# Mutations in an antibody Fv modelled against ribosome-binding factor A

Target, ribosome-binding factor A from a Clostridiales bacterium: MSERILRVNSEIQKAISYIIANEIKNPLIKGLITVTKVDTTADLDQCKVYLSIFEEDTKDEVFNQIKHSAGFIRRELARAVDLRKVPFLTFYLDESFAYGSKIDETINKINEDRNN

Starting Fv, with its heavy (HC) and light (LC) chains each numbered sequentially: VH: EVQLQESGPSLVKPSQTLSLTCSVTGDSITNDAWSWIRKFPGNKLEYMGYIDYDGDTFYHPSLKSRISITRDTSKNQHYLQLSSVTTEDTATYYCANYSGRYWGEGTLVTVSA VL: DIVLTQSPATLSVTPGDSVSLSCRASQSISSRLHWYQQKSHESPRLLIKYASTLLSGIPSRFSGSGSGTDFTLSINSVETEDFGMYFCQQSKDDAETFGGGTKLEIK

Here is the predicted structure of the unmutated complex.
Amino acid sequence: MSERILRVNSEIQKAISYIIANEIKNPLIKGLITVTKVDTTADLDQCKVYLSIFEEDTKDEVFNQIKHSAGFIRRELARAVDLRKVPFLTFYLDESFAYGSKIDETINKINEDRNN
Amino acid sequence: EVQLQESGPSLVKPSQTLSLTCSVTGDSITNDAWSWIRKFPGNKLEYMGYIDYDGDTFYHPSLKSRISITRDTSKNQHYLQLSSVTTEDTATYYCANYSGRYWGEGTLVTVSA
Amino acid sequence: DIVLTQSPATLSVTPGDSVSLSCRASQSISSRLHWYQQKSHESPRLLIKYASTLLSGIPSRFSGSGSGTDFTLSINSVETEDFGMYFCQQSKDDAETFGGGTKLEIK
């Protein structure tokens, strides 16, 4: 991966993280959402965006709402980064973080039951 | 290289509909969102609206009932329609991509009886 | 609508002078303020986005600053090609607006 694409990925990841946390107005997009990585093609045509969504109960709904907001996210990205071309965004769930959080949540629930 | 070119009539009569075409070369119009902006005599710029990546539109509230922005992805063109024009709609009309990085040359439209 | 007020309306300078152009918003727009240059018979040219981010290919003598309601475009050592109109634009909401412009002209 070239030094240029590494910088592009870093800027896109930072920008999308900010947009999701601070600029999206959709009230169904809530909770802890982390952009864990992005993978942008060298021609800037495509960008894969990987998301970790902490709240298991609402994860699928939040993910679908983020996908429905893709046009908004891409428009905001076009202004947030200094790129000649803004890539098409495809979103994926990063289940590795969610799995670890689910384990922690289960442990906490077990401890709460023992204390009661 | 992305290039934009406006086309349409330079003279429109009051009460008619102004129709302009923006032709895009160098990239597919589905890869961006596209804006229309106009510049009045006296150097005042007005943002008119945009068409998004998915074909969804936003129209500035001051124009909402009179403006329509559409696109034809097979022709790689997007369009402005402004109905019920008056002499106050006389301006140079520009198409641009949403971020403002690429602009057409602009086309002067005069509304006169 | 968010009103952008640019001042001065006209700024007359000699090449080599350094200048500052003001844009004030009627309400906070955080840093969502963009600067354009437009010369006679040309289309607008984006110079600066998000108050301070200089676009690739724009000379480094241009810089921007500010946030909230008060914004400044600075040109260090004006060159003859810099004369023309300068506009600010806000993108805080979809109902975007432009300032009235500042004309930079030769003294």

None of these antibodies was made or assayed, and all structures and outcomes are computed predictions.

## 1. HC S99N

HC S99, in CDR-H3, rested against target helix residues A78 and R79. With asparagine there, the design ranked about the same and was not kept. N99 still touched R79 and hydrogen-bonded to the A78 backbone, while LC R32 came near the like-charged R79. A modest polar side chain was apparently tolerated.

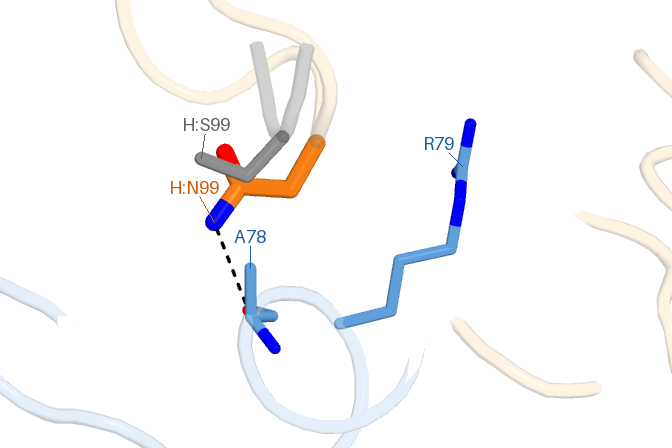
HC S99N beside target A78 and R79, with the old side chain gray, the new one orange and target residues blue. Throughout, dashed lines are the polar contacts of just the one model drawn; only those that persist from model to model count as bonds in the text.

## 2. HC Y98L

HC Y98, in CDR-H3, lay against target R75 and R79 and made a backbone hydrogen bond to R79. The leucine design ranked far worse, and no reliable binding mode emerged. A flat aromatic ring probably supported these arginines in a way that branched leucine could not.

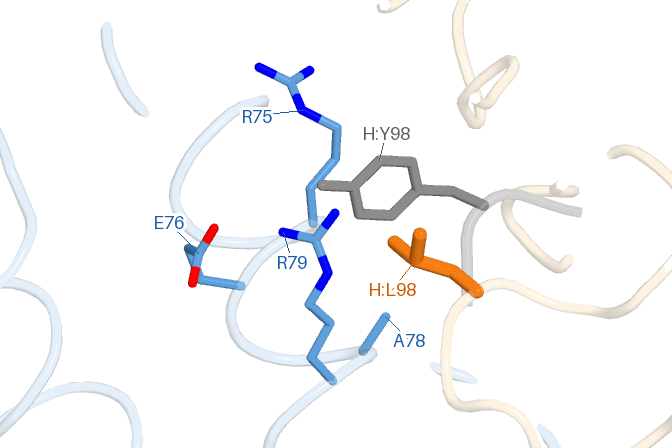
HC Y98L with target R75, E76, A78 and R79.

## 3. LC S56M

LC S56, in CDR-L2, formed a backbone hydrogen bond to target loop residue D82. Methionine left the ranking essentially unchanged and was not adopted. M56 had no persistent target contact, suggesting that the bond contributed little.

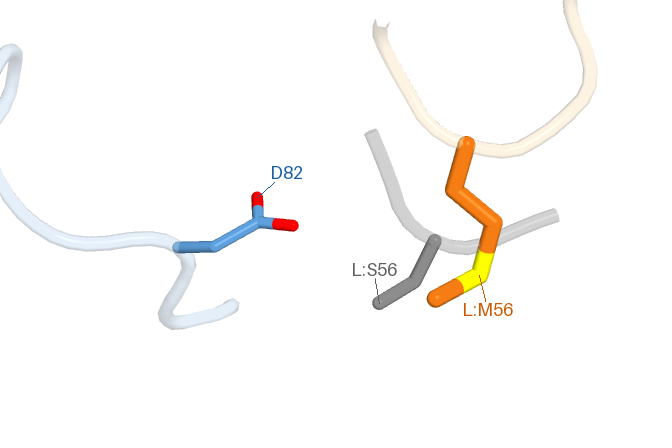
LC S56M near target D82.

## 4. HC Y53E, HC R101F and LC S91G

HC Y53 (CDR-H2) contacted target R74 and R75, HC R101 (CDR-H3) formed a salt bridge with D82, and LC S91 (CDR-L3) touched R79. Replacing all three gave a design that ranked far worse and could not be placed with confidence. Losing a ring, a charge pair and a small supporting side chain could each have mattered, but their effects were inseparable.

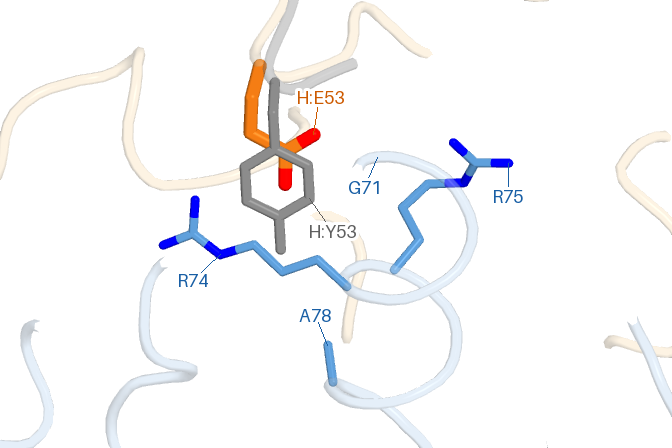
HC Y53E, overlaid on the earlier design's pose, with target G71, R74, R75 and A78.

## 5. HC A33D, HC Y98L and LC E96L

HC A33 (CDR-H1) touched target R75, HC Y98 lay against R75 and R79, and LC E96 (CDR-L3) paired with the charge of R79. This combination ranked far worse, leaving the binding geometry uncertain. Y98L alone had done the same, so little could be concluded about the other two mutations.

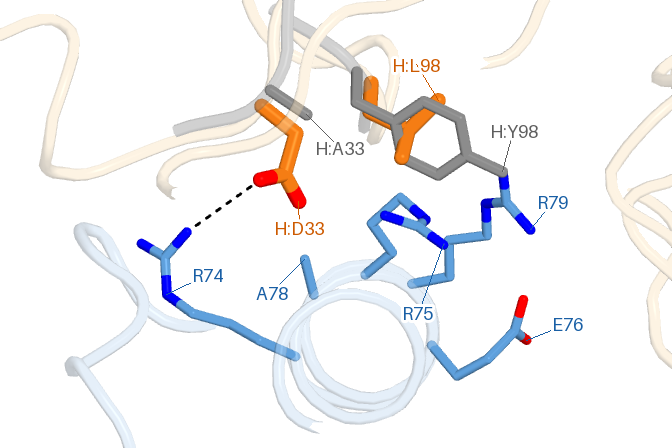
HC Y98L and A33D with target R74, R75, E76, A78 and R79.

## 6. HC Y98F

This mutation removed only the hydroxyl from HC Y98, the neighbor of target R75 and R79. It ranked better and gave the new working design. F98 kept the R75 contact and the backbone bond to R79, although neither it nor LC K49 still leaned on R79, and LC R32 approached that like charge. Together with Y98L, this suggested that the ring mattered and the hydroxyl was dispensable, but the contacts did not explain the gain.

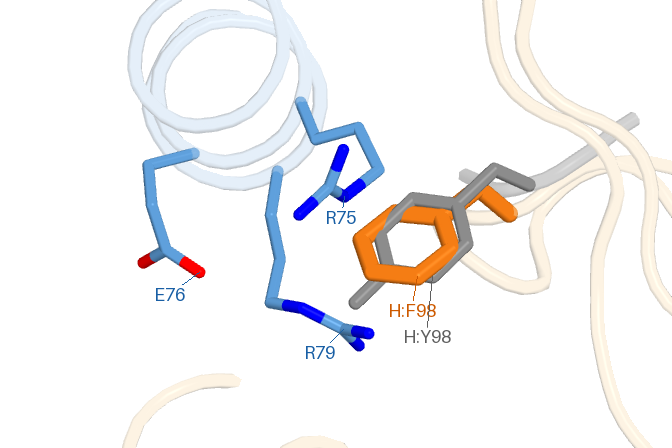
HC Y98F with target R75, E76 and R79.

## 7. HC D52K, HC S99I and LC D93E

HC D52 (CDR-H2) formed a salt bridge with target R75, HC S99 grazed A78 and R79, and LC D93 (CDR-L3) had no regular partner. The triple mutant ranked far worse, without a trustworthy placement on the target. Repulsion between K52 and R75, or crowding by I99, was plausible, though neither was isolated.

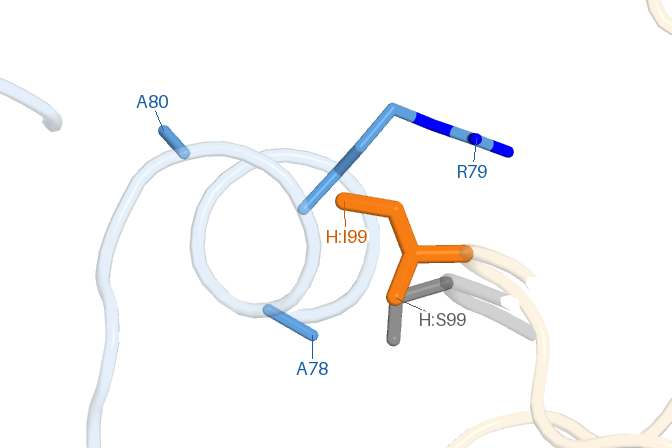
HC S99I, overlaid on the earlier design's pose, with target A78, R79 and A80.

## 8. HC D27Q

HC D27, in CDR-H1, only brushed target loop residue K85. The glutamine design ranked level with the working design, which was retained. Q27 made no lasting contact, consistent with a peripheral position whose charge mattered little.

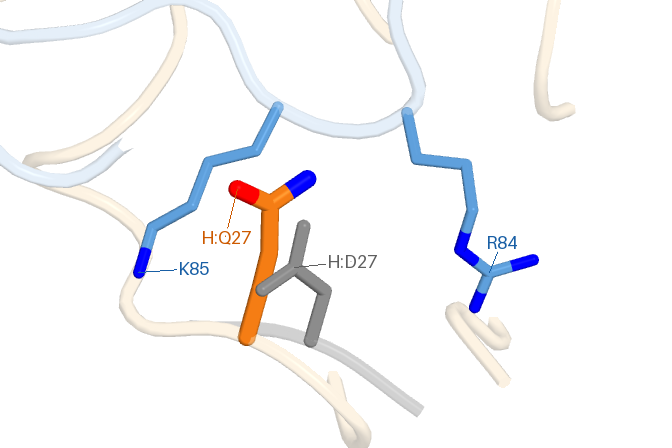
HC D27Q near target R84 and K85.

## 9. HC Y53F

The ring of HC Y53 sat against target helix residues R74 and R75. Phenylalanine ranked better and was carried forward alongside F98. F53 preserved both contacts and also reached V86 in the target's loop. A less polar ring may have better suited the valine and the aliphatic stems of the arginines.

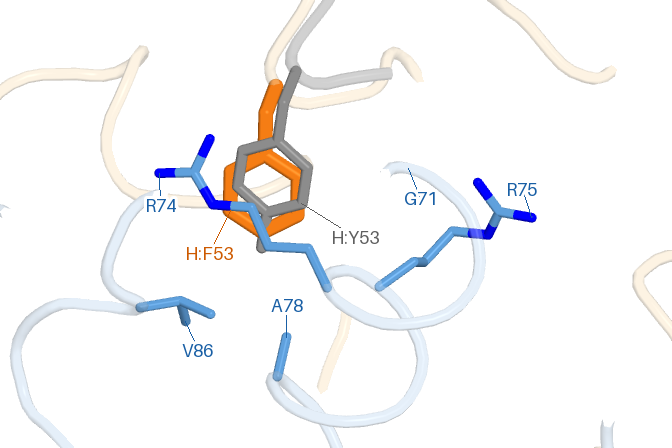
HC Y53F with target G71, R74, R75, A78 and V86.

## 10. HC T30V, HC D32L and HC S99F

In CDR-H1, T30 lightly touched target R74, and D32 skimmed A78 and V86. HC S99 lay against R79. With hydrophobic residues at all three sites, the design ranked far worse and its docking was unreliable. Added bulk or lost polar groups may have disturbed the loops, but no single mutation could be blamed.

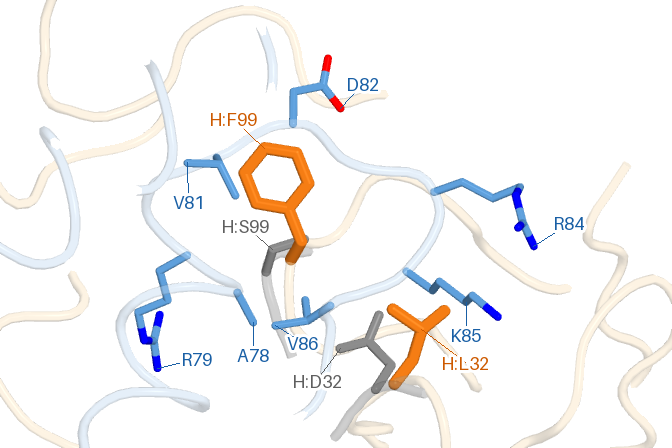
HC S99F and D32L with target A78, R79, V81, D82 and R84 to V86.

## 11. HC N31Y, LC S30A and LC D94E

HC N31 (CDR-H1) now contacted target K85 and shared a backbone-to-backbone hydrogen bond with V86. LC S30 (CDR-L1) and LC D94 (CDR-L3) had no consistent target contacts. The design ranked better, and all three mutations entered the working design.

Y31 kept both interactions, A30 stayed clear of the target, E94 just reached R75, and HC D27 gained a salt bridge to R84. A broader surface against K85 or a longer acid near R75 could have helped, but the credit could not be divided.

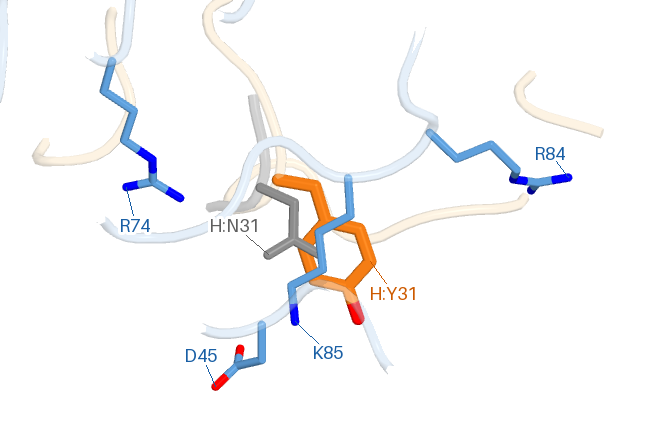
HC N31Y with target D45, R74, R84 and K85.

## 12. LC Y50A

LC Y50, in CDR-L2, covered target helix residues R79 and A80. Truncation to alanine ranked worse and was discarded. A50 made only glancing contact with either, so the ring had probably supplied useful surface. HC F98 and LC H34 gained contacts with R79, but the HC D27–R84 salt bridge, the HC Y31–V86 bond and the close fit of HC D52 against R75 were lost.

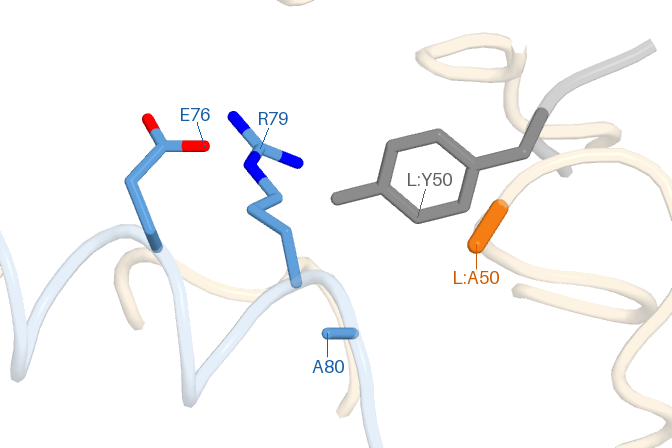
LC Y50A with target E76, R79 and A80.

## 13. HC D52M

HC D52 both abutted target R75 and balanced its charge. The methionine design ranked worse than the working design. M52 still touched R75 but could not form the salt bridge. HC F53 shifted from R75 to A78, and LC K49 lost its bond to the R79 backbone. A new LC E94–R75 salt bridge and an HC F98–R79 contact apparently did not compensate, suggesting that HC 52 needed its acid.

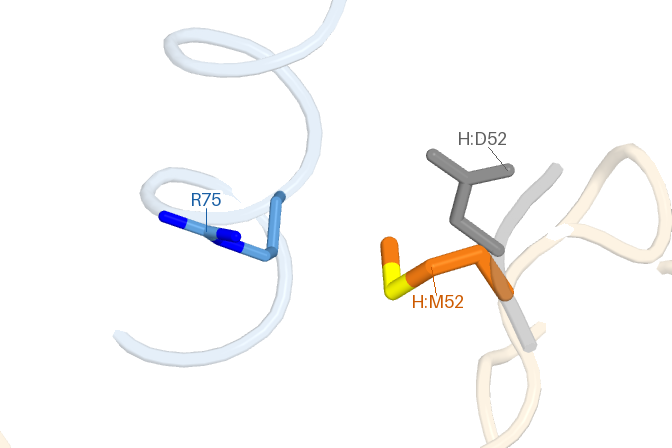
HC D52M beside target R75.

## 14. HC S99Y

HC S99 presented a small side chain to target R79. Tyrosine in its place ranked far worse, even though Y99 contacted both A78 and R79 and LC H34 also met R79. The contacts alone did not explain this. Limited room was a likely cause, consistent with the tolerance of asparagine and the results for the combinations containing isoleucine or phenylalanine.

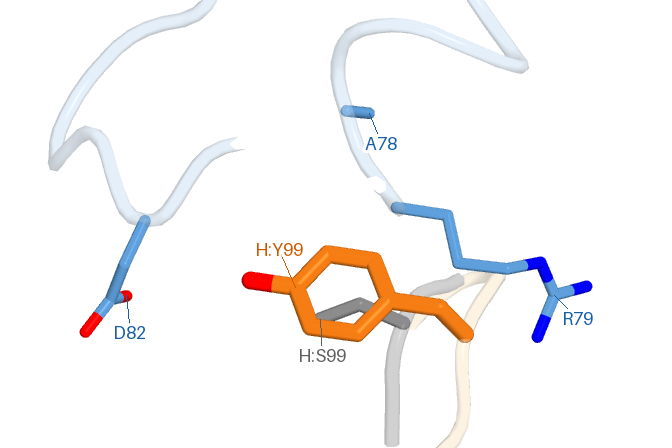
HC S99Y with target A78, R79 and D82.

## 15. HC D27K

By this stage, HC D27 lay against target R84 and formed a salt bridge with it. Reversing the charge made no clear difference to the ranking, and aspartate stayed. K27 still touched R84 and hydrogen-bonded to its backbone. As with glutamine earlier, the position seemed permissive, and the salt bridge replaceable.

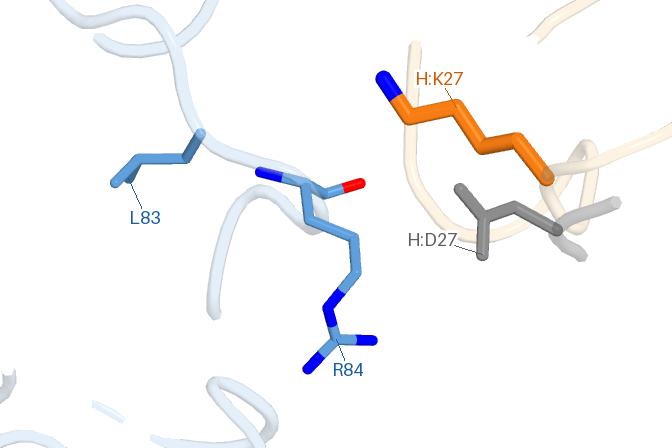
HC D27K with target L83 and R84.

## 16. HC R101Y

HC R101 had only marginal contact with target D82 in the working design. The tyrosine mutant ranked worse and was set aside. Y101 was similarly marginal, while HC S99 lost its contact with R79 and LC H34 gained one. Arginine may have offered longer-range attraction to D82 or helped shape CDR-H3, but the contacts left the cause unclear.

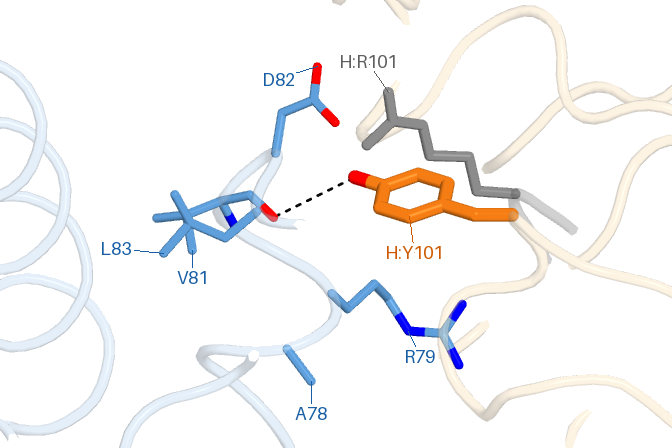
HC R101Y with target A78, R79, V81, D82 and L83.

## Final design and the target's preferences

Design 11 was the best overall, carrying HC N31Y, Y53F and Y98F with LC S30A and D94E. It ranked far better than the starting Fv, and its interface was predicted with moderate confidence.

Final sequence: VH: EVQLQESGPSLVKPSQTLSLTCSVTGDSITYDAWSWIRKFPGNKLEYMGYIDFDGDTFYHPSLKSRISITRDTSKNQHYLQLSSVTTEDTATYYCANFSGRYWGEGTLVTVSA VL: DIVLTQSPATLSVTPGDSVSLSCRASQSIASRLHWYQQKSHESPRLLIKYASTLLSGIPSRFSGSGSGTDFTLSINSVETEDFGMYFCQQSKDEAETFGGGTKLEIK

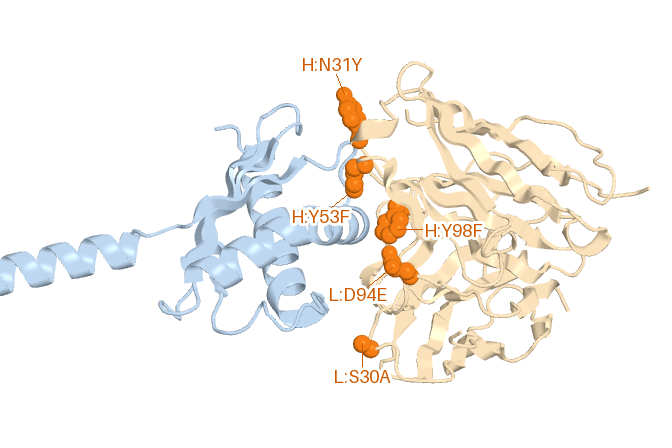
The final complex, with the target pale blue, the Fv pale orange and side chains that differ from the start shown as orange spheres.

The modelled interface centered on target R75 and R79, each met by rings and an acid. R75 was surrounded by HC Y50, D52, F53 and F98, and R79 by LC Y50, LC E96 and HC S99. Around them, HC Y31 engaged K85 and V86, LC R32 paired with E23 and E76, and framework residue LC K49 paired with D82. HC Y50 and LC R32, K49 and E96 were never mutated alone, so their roles rested on the modelled contacts.

The predictions favored phenylalanine at HC 53 and 98, a retained ring at LC 50, an acid at HC 52, a small polar residue at HC 99 and arginine at HC 101. HC 27 and LC 56 tolerated the changes tried. The predictions argued against removing the rings beside the target's arginines, giving up the charge pair at HC 52, or putting a bulky side chain at HC 99.